# Reading a carrier-domain binding site, one replacement at a time

A serine gives this site its character. The target is a carrier domain-containing protein from Devosia, and in carrier domains the serine of an Asp-Ser-Leu motif is typically where the phosphopantetheine arm is attached. Next to that polar spot lies a greasy helical surface, so a binder has to satisfy two kinds of chemistry at once.

The binder is a nanobody. Everything below, structures and changes in binding alike, is computed; nothing has been measured.

Target sequence: MSLDERACVIVGEALNCPGAIAIGADMSSVAAWDSLGHMAIVAGIENELGRNLTAEQIASITSVRRVAELLGG

Starting nanobody: QVQLVESGGGSVQAGGSLRLSCAASGYTSGIEDNGWFRQAPGKEREGVAALKRSDGSTYYADSVKGRFTVSLDNAKNTVYLQMNSLKPEDTALYYCAALVSLGSGGYGGGSSLYWGQGTQVTVSA

Computed backbone of the complex, before any changes:
Amino acid sequence: MSLDERACVIVGEALNCPGAIAIGADMSSVAAWDSLGHMAIVAGIENELGRNLTAEQIASITSVRRVAELLGG
Amino acid sequence: QVQLVESGGGSVQAGGSLRLSCAASGYTSGIEDNGWFRQAPGKEREGVAALKRSDGSTYYADSVKGRFTVSLDNAKNTVYLQMNSLKPEDTALYYCAALVSLGSGGYGGGSSLYWGQGTQVTVSA
Repeated sequence: MSLDERACVIVGEALNCPGAIAIGADMSSVAAWDSLGHMAIVAGIENELGRNLTAEQIASITSVRRVAELLGG
Repeated sequence: QVQLVESGGGSVQAGGSLRLSCAASGYTSGIEDNGWFRQAPGKEREGVAALKRSDGSTYYADSVKGRFTVSLDNAKNTVYLQMNSLKPEDTALYYCAALVSLGSGGYGGGSSLYWGQGTQVTVSA
């Protein structure tokens, strides 16, 4: 599974929108991407990586593409 | 640095109620959002509820809307989760979370997500 595909899965599960999140999606285009959604996305990334993200990385999570970048290290 | 301690978990029968507490200490003035998550055995951790401190807005997973209420006692730095009409499917280890950022005069770069150790909720049929 590509990093782009994995990012879409993580965000979709975090937002309770499985299969509905495209690689081009972001906070402004997805209504479910609210404060609970943001925290859930961060939690999903940290669980996938097995480590905590830095505060700067967390603040940068505003798009699915950025999630894919963080998964790639 | 923020420390979070959950309490109020326990065992109840279906239809019952519990109130969870999450006491925050340390750099609590920097908390932007509070959240509740849960994890049942063999399942992924899922978001349950969140509260944005700036305006008091609340957010809920569809599975708990109308049954759970998140609230904040700012003076006590304590976030609550009132859980009503509990179902066996609500059985899980419940964690509180806090998202901390630079917005309140903090230092360093960006936000951090902090977790408590969890409190068990068990709902029998």

Residues are numbered sequentially along each chain, not by an antibody scheme. The serine is the target's S35, flanked by D34 and L36. In the starting model, the binder's D33 hydrogen-bonds to S35 and also touches M39, while Y59 lies against D34 and S35. A50 meets L36, F37 covers M39 and A40, L113 reaches M39, V42 and A43, and W115 rests on A43. Each mutant below is compared with the parent sequence, meaning the best design so far.

## N34F

Problem: N34 sits in CDR1 of the binder. Sort N34F into one of three bins: stronger binder, weaker binder, or no change.

Solution: No change, by prediction. N34 has only a glancing contact with the target's M39, and F34 has the same. Elsewhere, L99 gains I58, S111 gains N52 and S112 gains A55, while D33 loses its hydrogen bond to S35. An aromatic ring probably adds little where it finds no new surface to cover. The parent sequence stays.

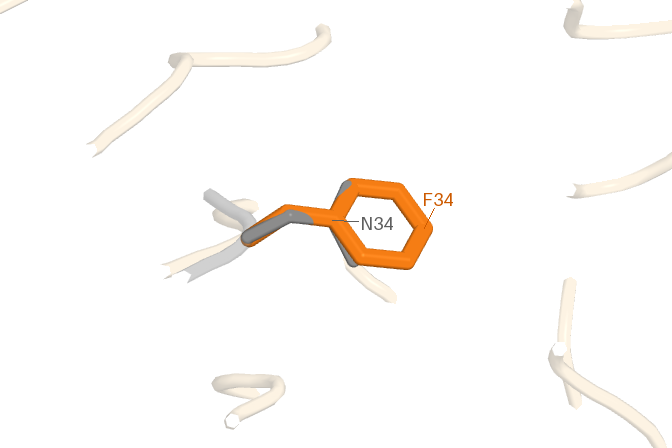
Close-up of N34F, with the old side chain in gray and the new one in orange; no target residue (these are blue in the close-ups) is near enough to be drawn. Each close-up shows one of several predicted models, with close polar atoms joined by dashes; the text follows the consensus of the predictions, so the two can differ.

## D33Y

Problem: D33 is the CDR1 neighbor of N34. Would D33Y be a step backward for this binder?

Solution: Yes, predicted binding worsens. D33 hydrogen-bonds to S35 and touches M39; Y33 still touches both but makes no hydrogen bond. New contacts from L99 to I58 and S111 to N52, plus a hydrogen bond from S112 to the backbone of A55, don't rescue the mutant. The N34F mutant also lost the D33 bond yet held level, so the bond alone may not be the reason; losing the acid's negative charge may matter too. The parent sequence stays.

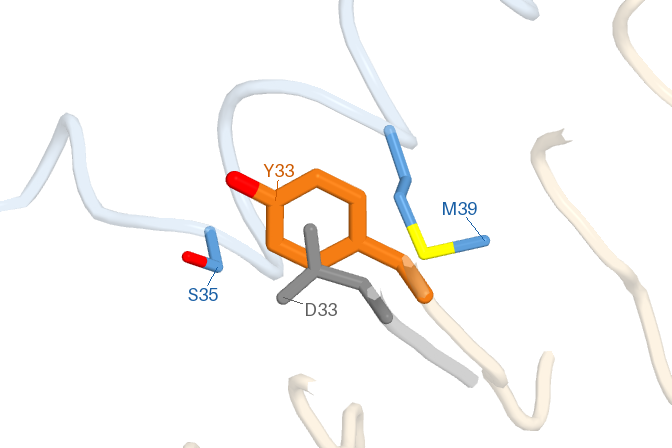
Close-up of D33Y beside the target's S35 and M39.

## K52T + G110R

Problem: K52 is in CDR2 and G110 in CDR3. What verdict would you give K52T + G110R for binding the target?

Solution: Neutral; predicted binding is flat. T52 grazes S35 just as K52 did. R110 turns G110's faint contact with A55, E56 and A59 into a firmer one with A55 and E56, and F37 gains L36. Arginine's positive charge should suit the acidic E56, yet no benefit appears. With two replacements made together, one could be masking the other. The parent sequence stays.

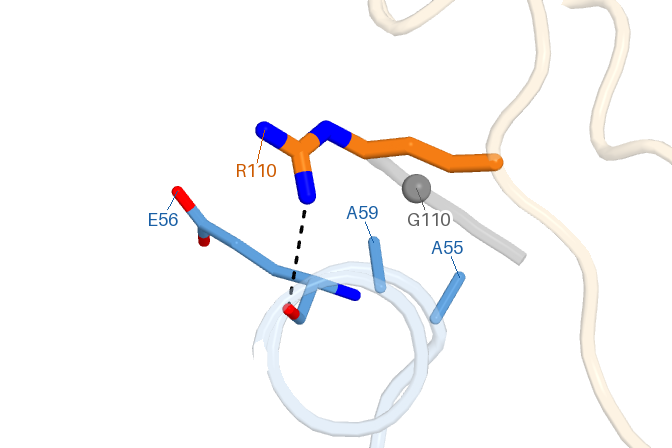
Close-up of G110R near the target's A55, E56 and A59.

## Y107S

Problem: Y107 lies in CDR3. Sort Y107S into one of three bins: stronger binder, weaker binder, or no change.

Solution: Stronger binder, by prediction. The contacts don't say why: neither Y107 nor S107 holds a steady contact with the target. The effect may arise within the nanobody itself, but the model gives no direct evidence of that. Y107S is carried forward into the parent sequence.

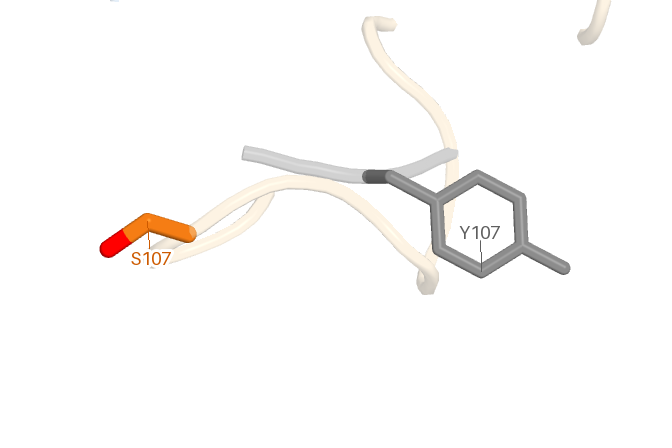
Close-up of Y107S, with the old binder laid onto the new pose and no target residue near enough to be drawn.

## D33T + G109L

Problem: This mutant returns to D33 in CDR1 and also changes G109 in CDR3. Would D33T + G109L be a step backward for this binder?

Solution: Yes, and a large one in the prediction. T33 keeps the contact with M39 but loses S35 altogether, hydrogen bond included. G109 had only brushed A55, and L109 finds no steady contact at all. Threonine is polar but uncharged, so the missing acid is a plausible part of the loss, though the pair can't be separated. The parent sequence stays.

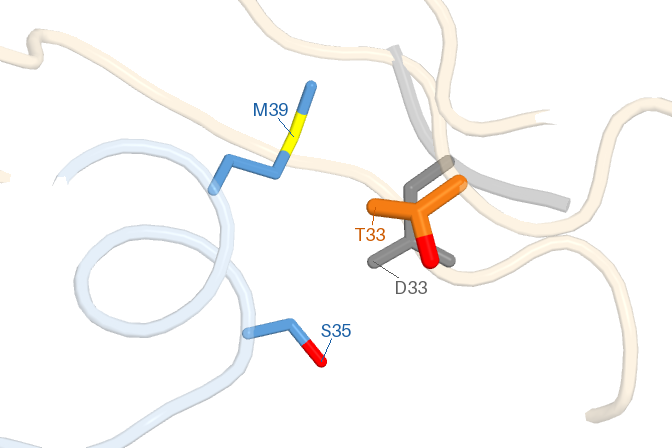
Close-up of D33T beside the target's S35 and M39.

## A50N

Problem: A50 sits in CDR2. What verdict would you give A50N for binding the target?

Solution: Favorable; predicted binding goes up. A50 rests against L36 alone, while N50 covers both L36 and S35. In exchange, D33 loosens its hold on M39. Asparagine's polar amide probably suits the serine better than alanine's bare methyl group does. A50N joins Y107S in the parent sequence.

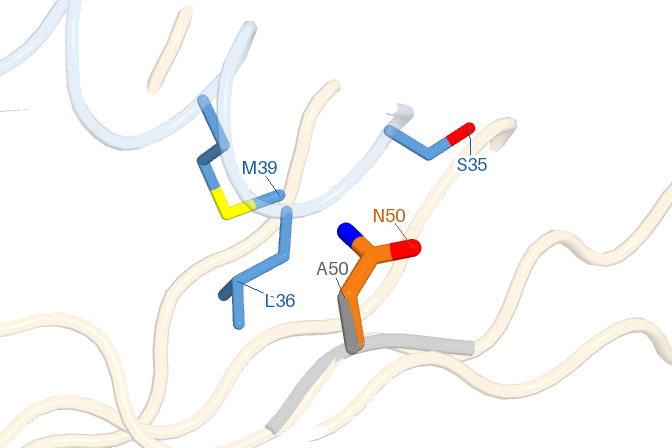
Close-up of A50N beside the target's S35, L36 and M39.

## D33G + L113I

Problem: D33 is in CDR1 and L113 in CDR3. Sort D33G + L113I into one of three bins: stronger binder, weaker binder, or no change.

Solution: Weaker binder, by a wide predicted margin. In the parent sequence D33 now touches S35 and M39 only lightly, while L113 lies on M39, V42 and A43. The mutant yields no pose that can be trusted, so its new contacts can't be read. Glycine offers no side chain at all, and isoleucine is as greasy as leucine but branched differently; either change could contribute. The parent sequence stays.

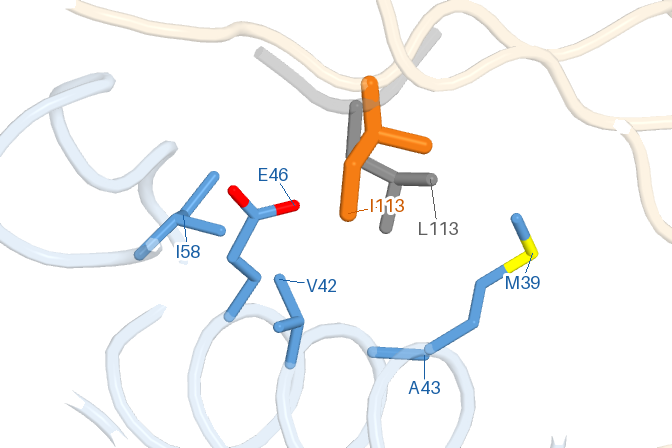
Close-up of L113I, laid onto the earlier design's pose, near the target's M39, V42, A43, E46 and I58.

## L99F + S111R

Problem: Both residues belong to CDR3. Would L99F + S111R be a step backward for this binder?

Solution: Yes, predicted binding falls sharply. L99 sits on M39, and S111 lightly touches A55 and I58. In the mutant the binder takes up a different pose: F99 lies against M27, W33, D34 and S35, and R111 hydrogen-bonds to the backbone of M27 and W33. Those contacts look generous but come with a worse prediction. The bulkier side chains may not fit the parent arrangement, though which one matters more is unknown. The parent sequence stays.

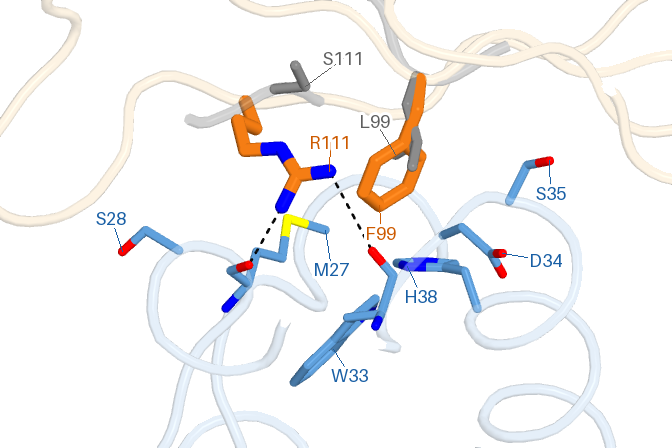
Close-up of L99F + S111R, with the old binder laid onto the new pose, near the target's M27, S28, W33, D34, S35 and H38.

## L113W

Problem: Here L113 in CDR3 changes alone. What verdict would you give L113W for binding the target?

Solution: Unfavorable; predicted binding drops a long way. L113 covers M39, V42 and A43, a greasy patch that might seem to welcome tryptophan. Yet the mutant gives no reliable pose. Tryptophan is much larger than leucine, so the likeliest explanation is that it doesn't fit. The parent sequence stays.

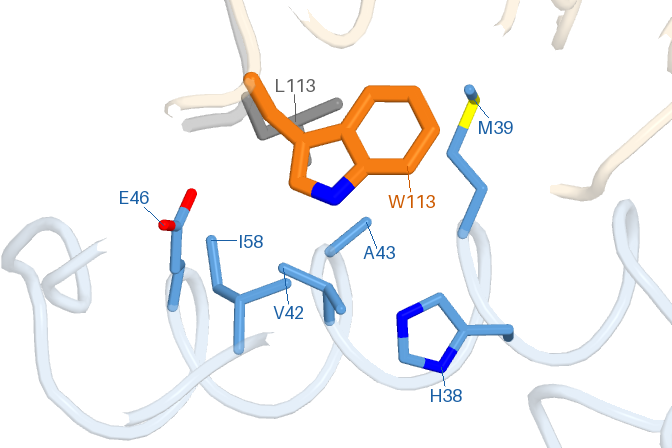
Close-up of L113W, laid onto the earlier design's pose, near the target's H38, M39, V42, A43, E46 and I58.

## Y59V

Problem: Y59 is in CDR2. Sort Y59V into one of three bins: stronger binder, weaker binder, or no change.

Solution: Weaker binder, by prediction. Y59 lies on D34 and S35; V59 keeps D34 but trades S35 for L36. N50 picks up a hydrogen bond to S35, which isn't enough to compensate. Valine lacks both the aromatic ring and the hydroxyl, so it is probably a poorer partner for this polar stretch. The parent sequence stays.

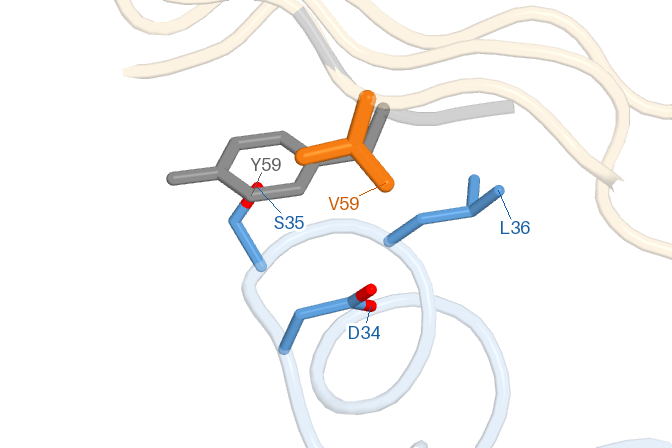
Close-up of Y59V beside the target's D34, S35 and L36.

## S112Y + L113F

Problem: These are neighbors in CDR3. Would S112Y + L113F be a step backward for this binder?

Solution: Yes, a large one in the prediction. S112 lightly touches L53, A55 and I58, while L113 holds M39, V42 and A43. The mutant settles into a different pose, where Y112 only grazes M27 and F113 lies on S35, H38, M39 and I58, giving up V42 and A43. Two added rings may be too bulky for the original fit, but their shares can't be told apart. The parent sequence stays.

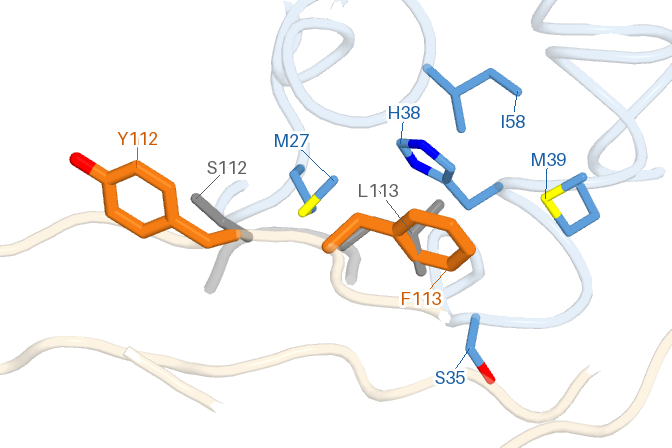
Close-up of S112Y + L113F, with the old binder laid onto the new pose, near the target's M27, S35, H38, M39 and I58.

## N50A + G110S

Problem: N50 is in CDR2 and G110 in CDR3. What verdict would you give N50A + G110S for binding the target?

Solution: Unfavorable; predicted binding falls far. A50 keeps L36 but loses S35, while S110 brushes A55 just as G110 did. L99 moves from M39 to I58, and L113 lets go of M39. Losing the amide beside the serine fits the decline, but G110S may share the blame. The parent sequence stays.

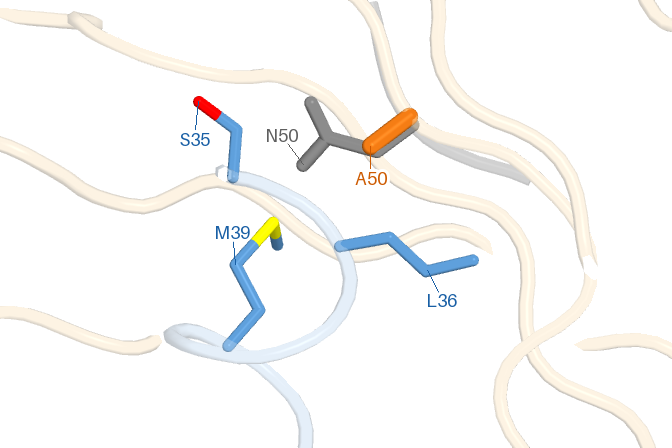
Close-up of N50A beside the target's S35, L36 and M39.

## L99P

Problem: L99 in CDR3 changes alone. Sort L99P into one of three bins: stronger binder, weaker binder, or no change.

Solution: Weaker binder, with a large predicted loss. L99 rests on M39; with P99 no dependable pose emerges. Proline is rigid and may keep the loop from taking the shape it needs. The parent sequence stays.

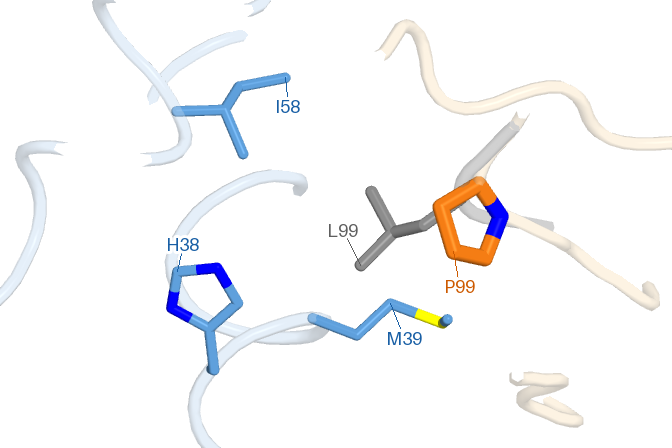
Close-up of L99P, laid onto the earlier design's pose, near the target's H38, M39 and I58.

## K52R

Problem: K52 is in CDR2. Would K52R be a step backward for this binder?

Solution: No, more like standing still, by prediction. K52 only grazes S35, whereas R52 hydrogen-bonds to it. Both side chains are positively charged, so the local character hardly changes, and the extra bond seems to earn nothing. The parent sequence stays.

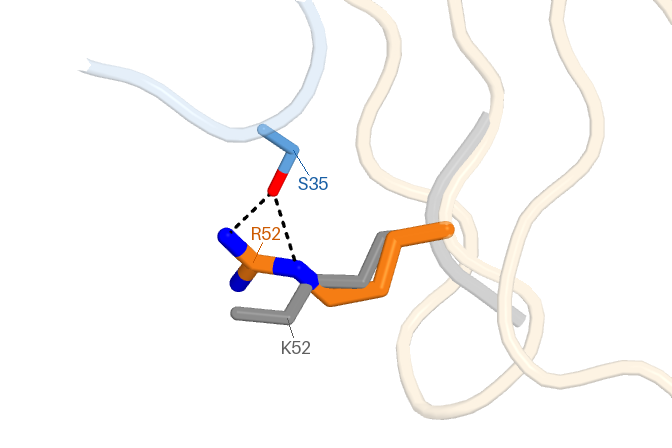
Close-up of K52R beside the target's S35.

## L99H

Problem: L99 in CDR3 is replaced once more. What verdict would you give L99H for binding the target?

Solution: Unfavorable; predicted binding drops steeply. L99 lies on M39, but H99 lies on I58 instead. Meanwhile S35 gains hydrogen bonds from D33 and N50 and a contact from K52. These polar gains don't offset the loss, probably because histidine is a poorer match than leucine for greasy M39. The parent sequence stays.

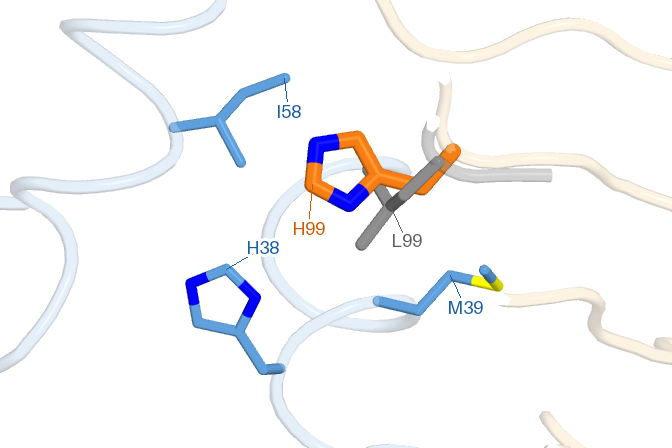
Close-up of L99H near the target's H38, M39 and I58.

## L102Q + S112R

Problem: Both residues are in CDR3. Sort L102Q + S112R into one of three bins: stronger binder, weaker binder, or no change.

Solution: Stronger binder, by prediction. L102 barely reaches A55, and S112 lightly touches L53, A55 and I58. In the mutant, Q102 and R112 both settle firmly on A55. Long polar side chains may suit this loop edge, covering A55 while tolerating water, but the two can't be credited separately. Both join the parent sequence.

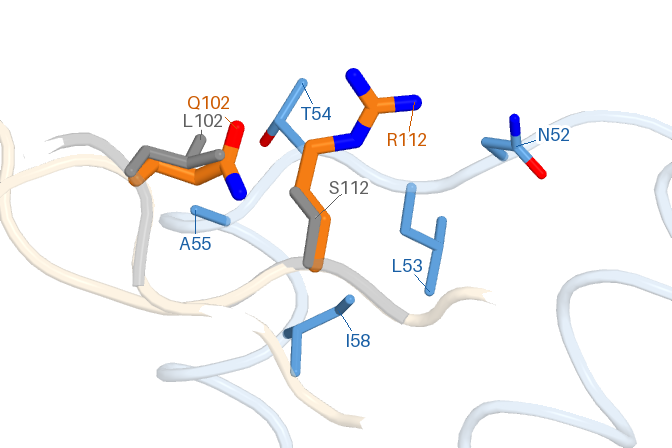
Close-up of L102Q + S112R near the target's N52, L53, T54, A55 and I58.

## L113Y

Problem: L113 in CDR3 changes alone. Would L113Y be a step backward for this binder?

Solution: Yes, predicted binding worsens greatly. L113 covers M39, V42 and A43; Y113 gives no trustworthy pose. Tyrosine is bulkier than leucine and adds a hydroxyl, and either feature could be unwelcome on this greasy patch. The parent sequence stays.

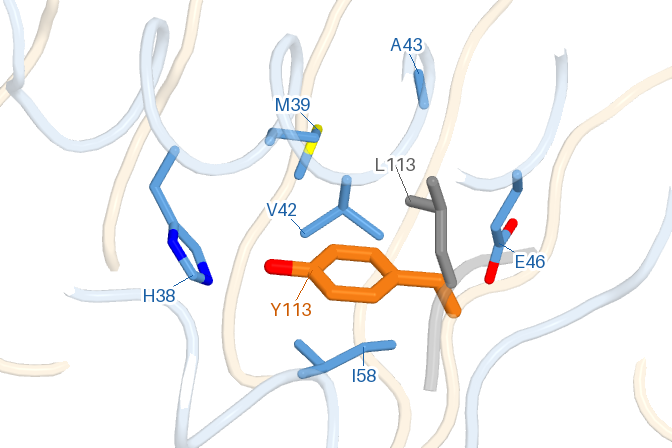
Close-up of L113Y, laid onto the earlier design's pose, near the target's H38, M39, V42, A43, E46 and I58.

## The design that results

The best design carries A50N, L102Q, Y107S and S112R. It is predicted to bind far better than the starting nanobody, and its modelled interface is confident.

Final nanobody: QVQLVESGGGSVQAGGSLRLSCAASGYTSGIEDNGWFRQAPGKEREGVANLKRSDGSTYYADSVKGRFTVSLDNAKNTVYLQMNSLKPEDTALYYCAALVSQGSGGSGGGSRLYWGQGTQVTVSA

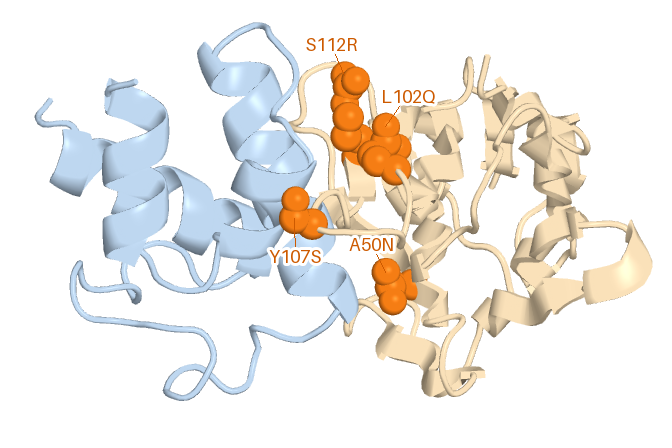
The whole final complex, with the target in pale blue, the binder in pale orange, and the side chains that differ from the start as orange spheres.

## What this target wants from a binder

The predictions favor leucine at the center of the greasy patch. L113 covers M39, V42 and A43, and L99 covers M39. Tryptophan or tyrosine at 113 costs a great deal, as does proline or histidine at 99. Isoleucine and phenylalanine at 113, and phenylalanine at 99, also appear only in much weaker mutants, but always alongside a second replacement. F37 and W115 support the same surface and were never varied.

Around S35, the predictions favor a polar side chain that also fits its surroundings: asparagine at 50, which spans S35 and L36, and tyrosine at 59, against D34 and S35. Aspartate at 33 is best left alone, since tyrosine there is worse, and threonine and glycine appear only in poor pairs. Position 52 is tolerant, even when it gains a hydrogen bond.

At the edge near A55, glutamine at 102 and arginine at 112 help as a pair. The gain from serine at 107 is real in the prediction but unexplained by contacts.

The habit to avoid is counting contacts. Several mutants gain hydrogen bonds or cover new residues and still fall behind, most clearly when the leucines lose their place on M39.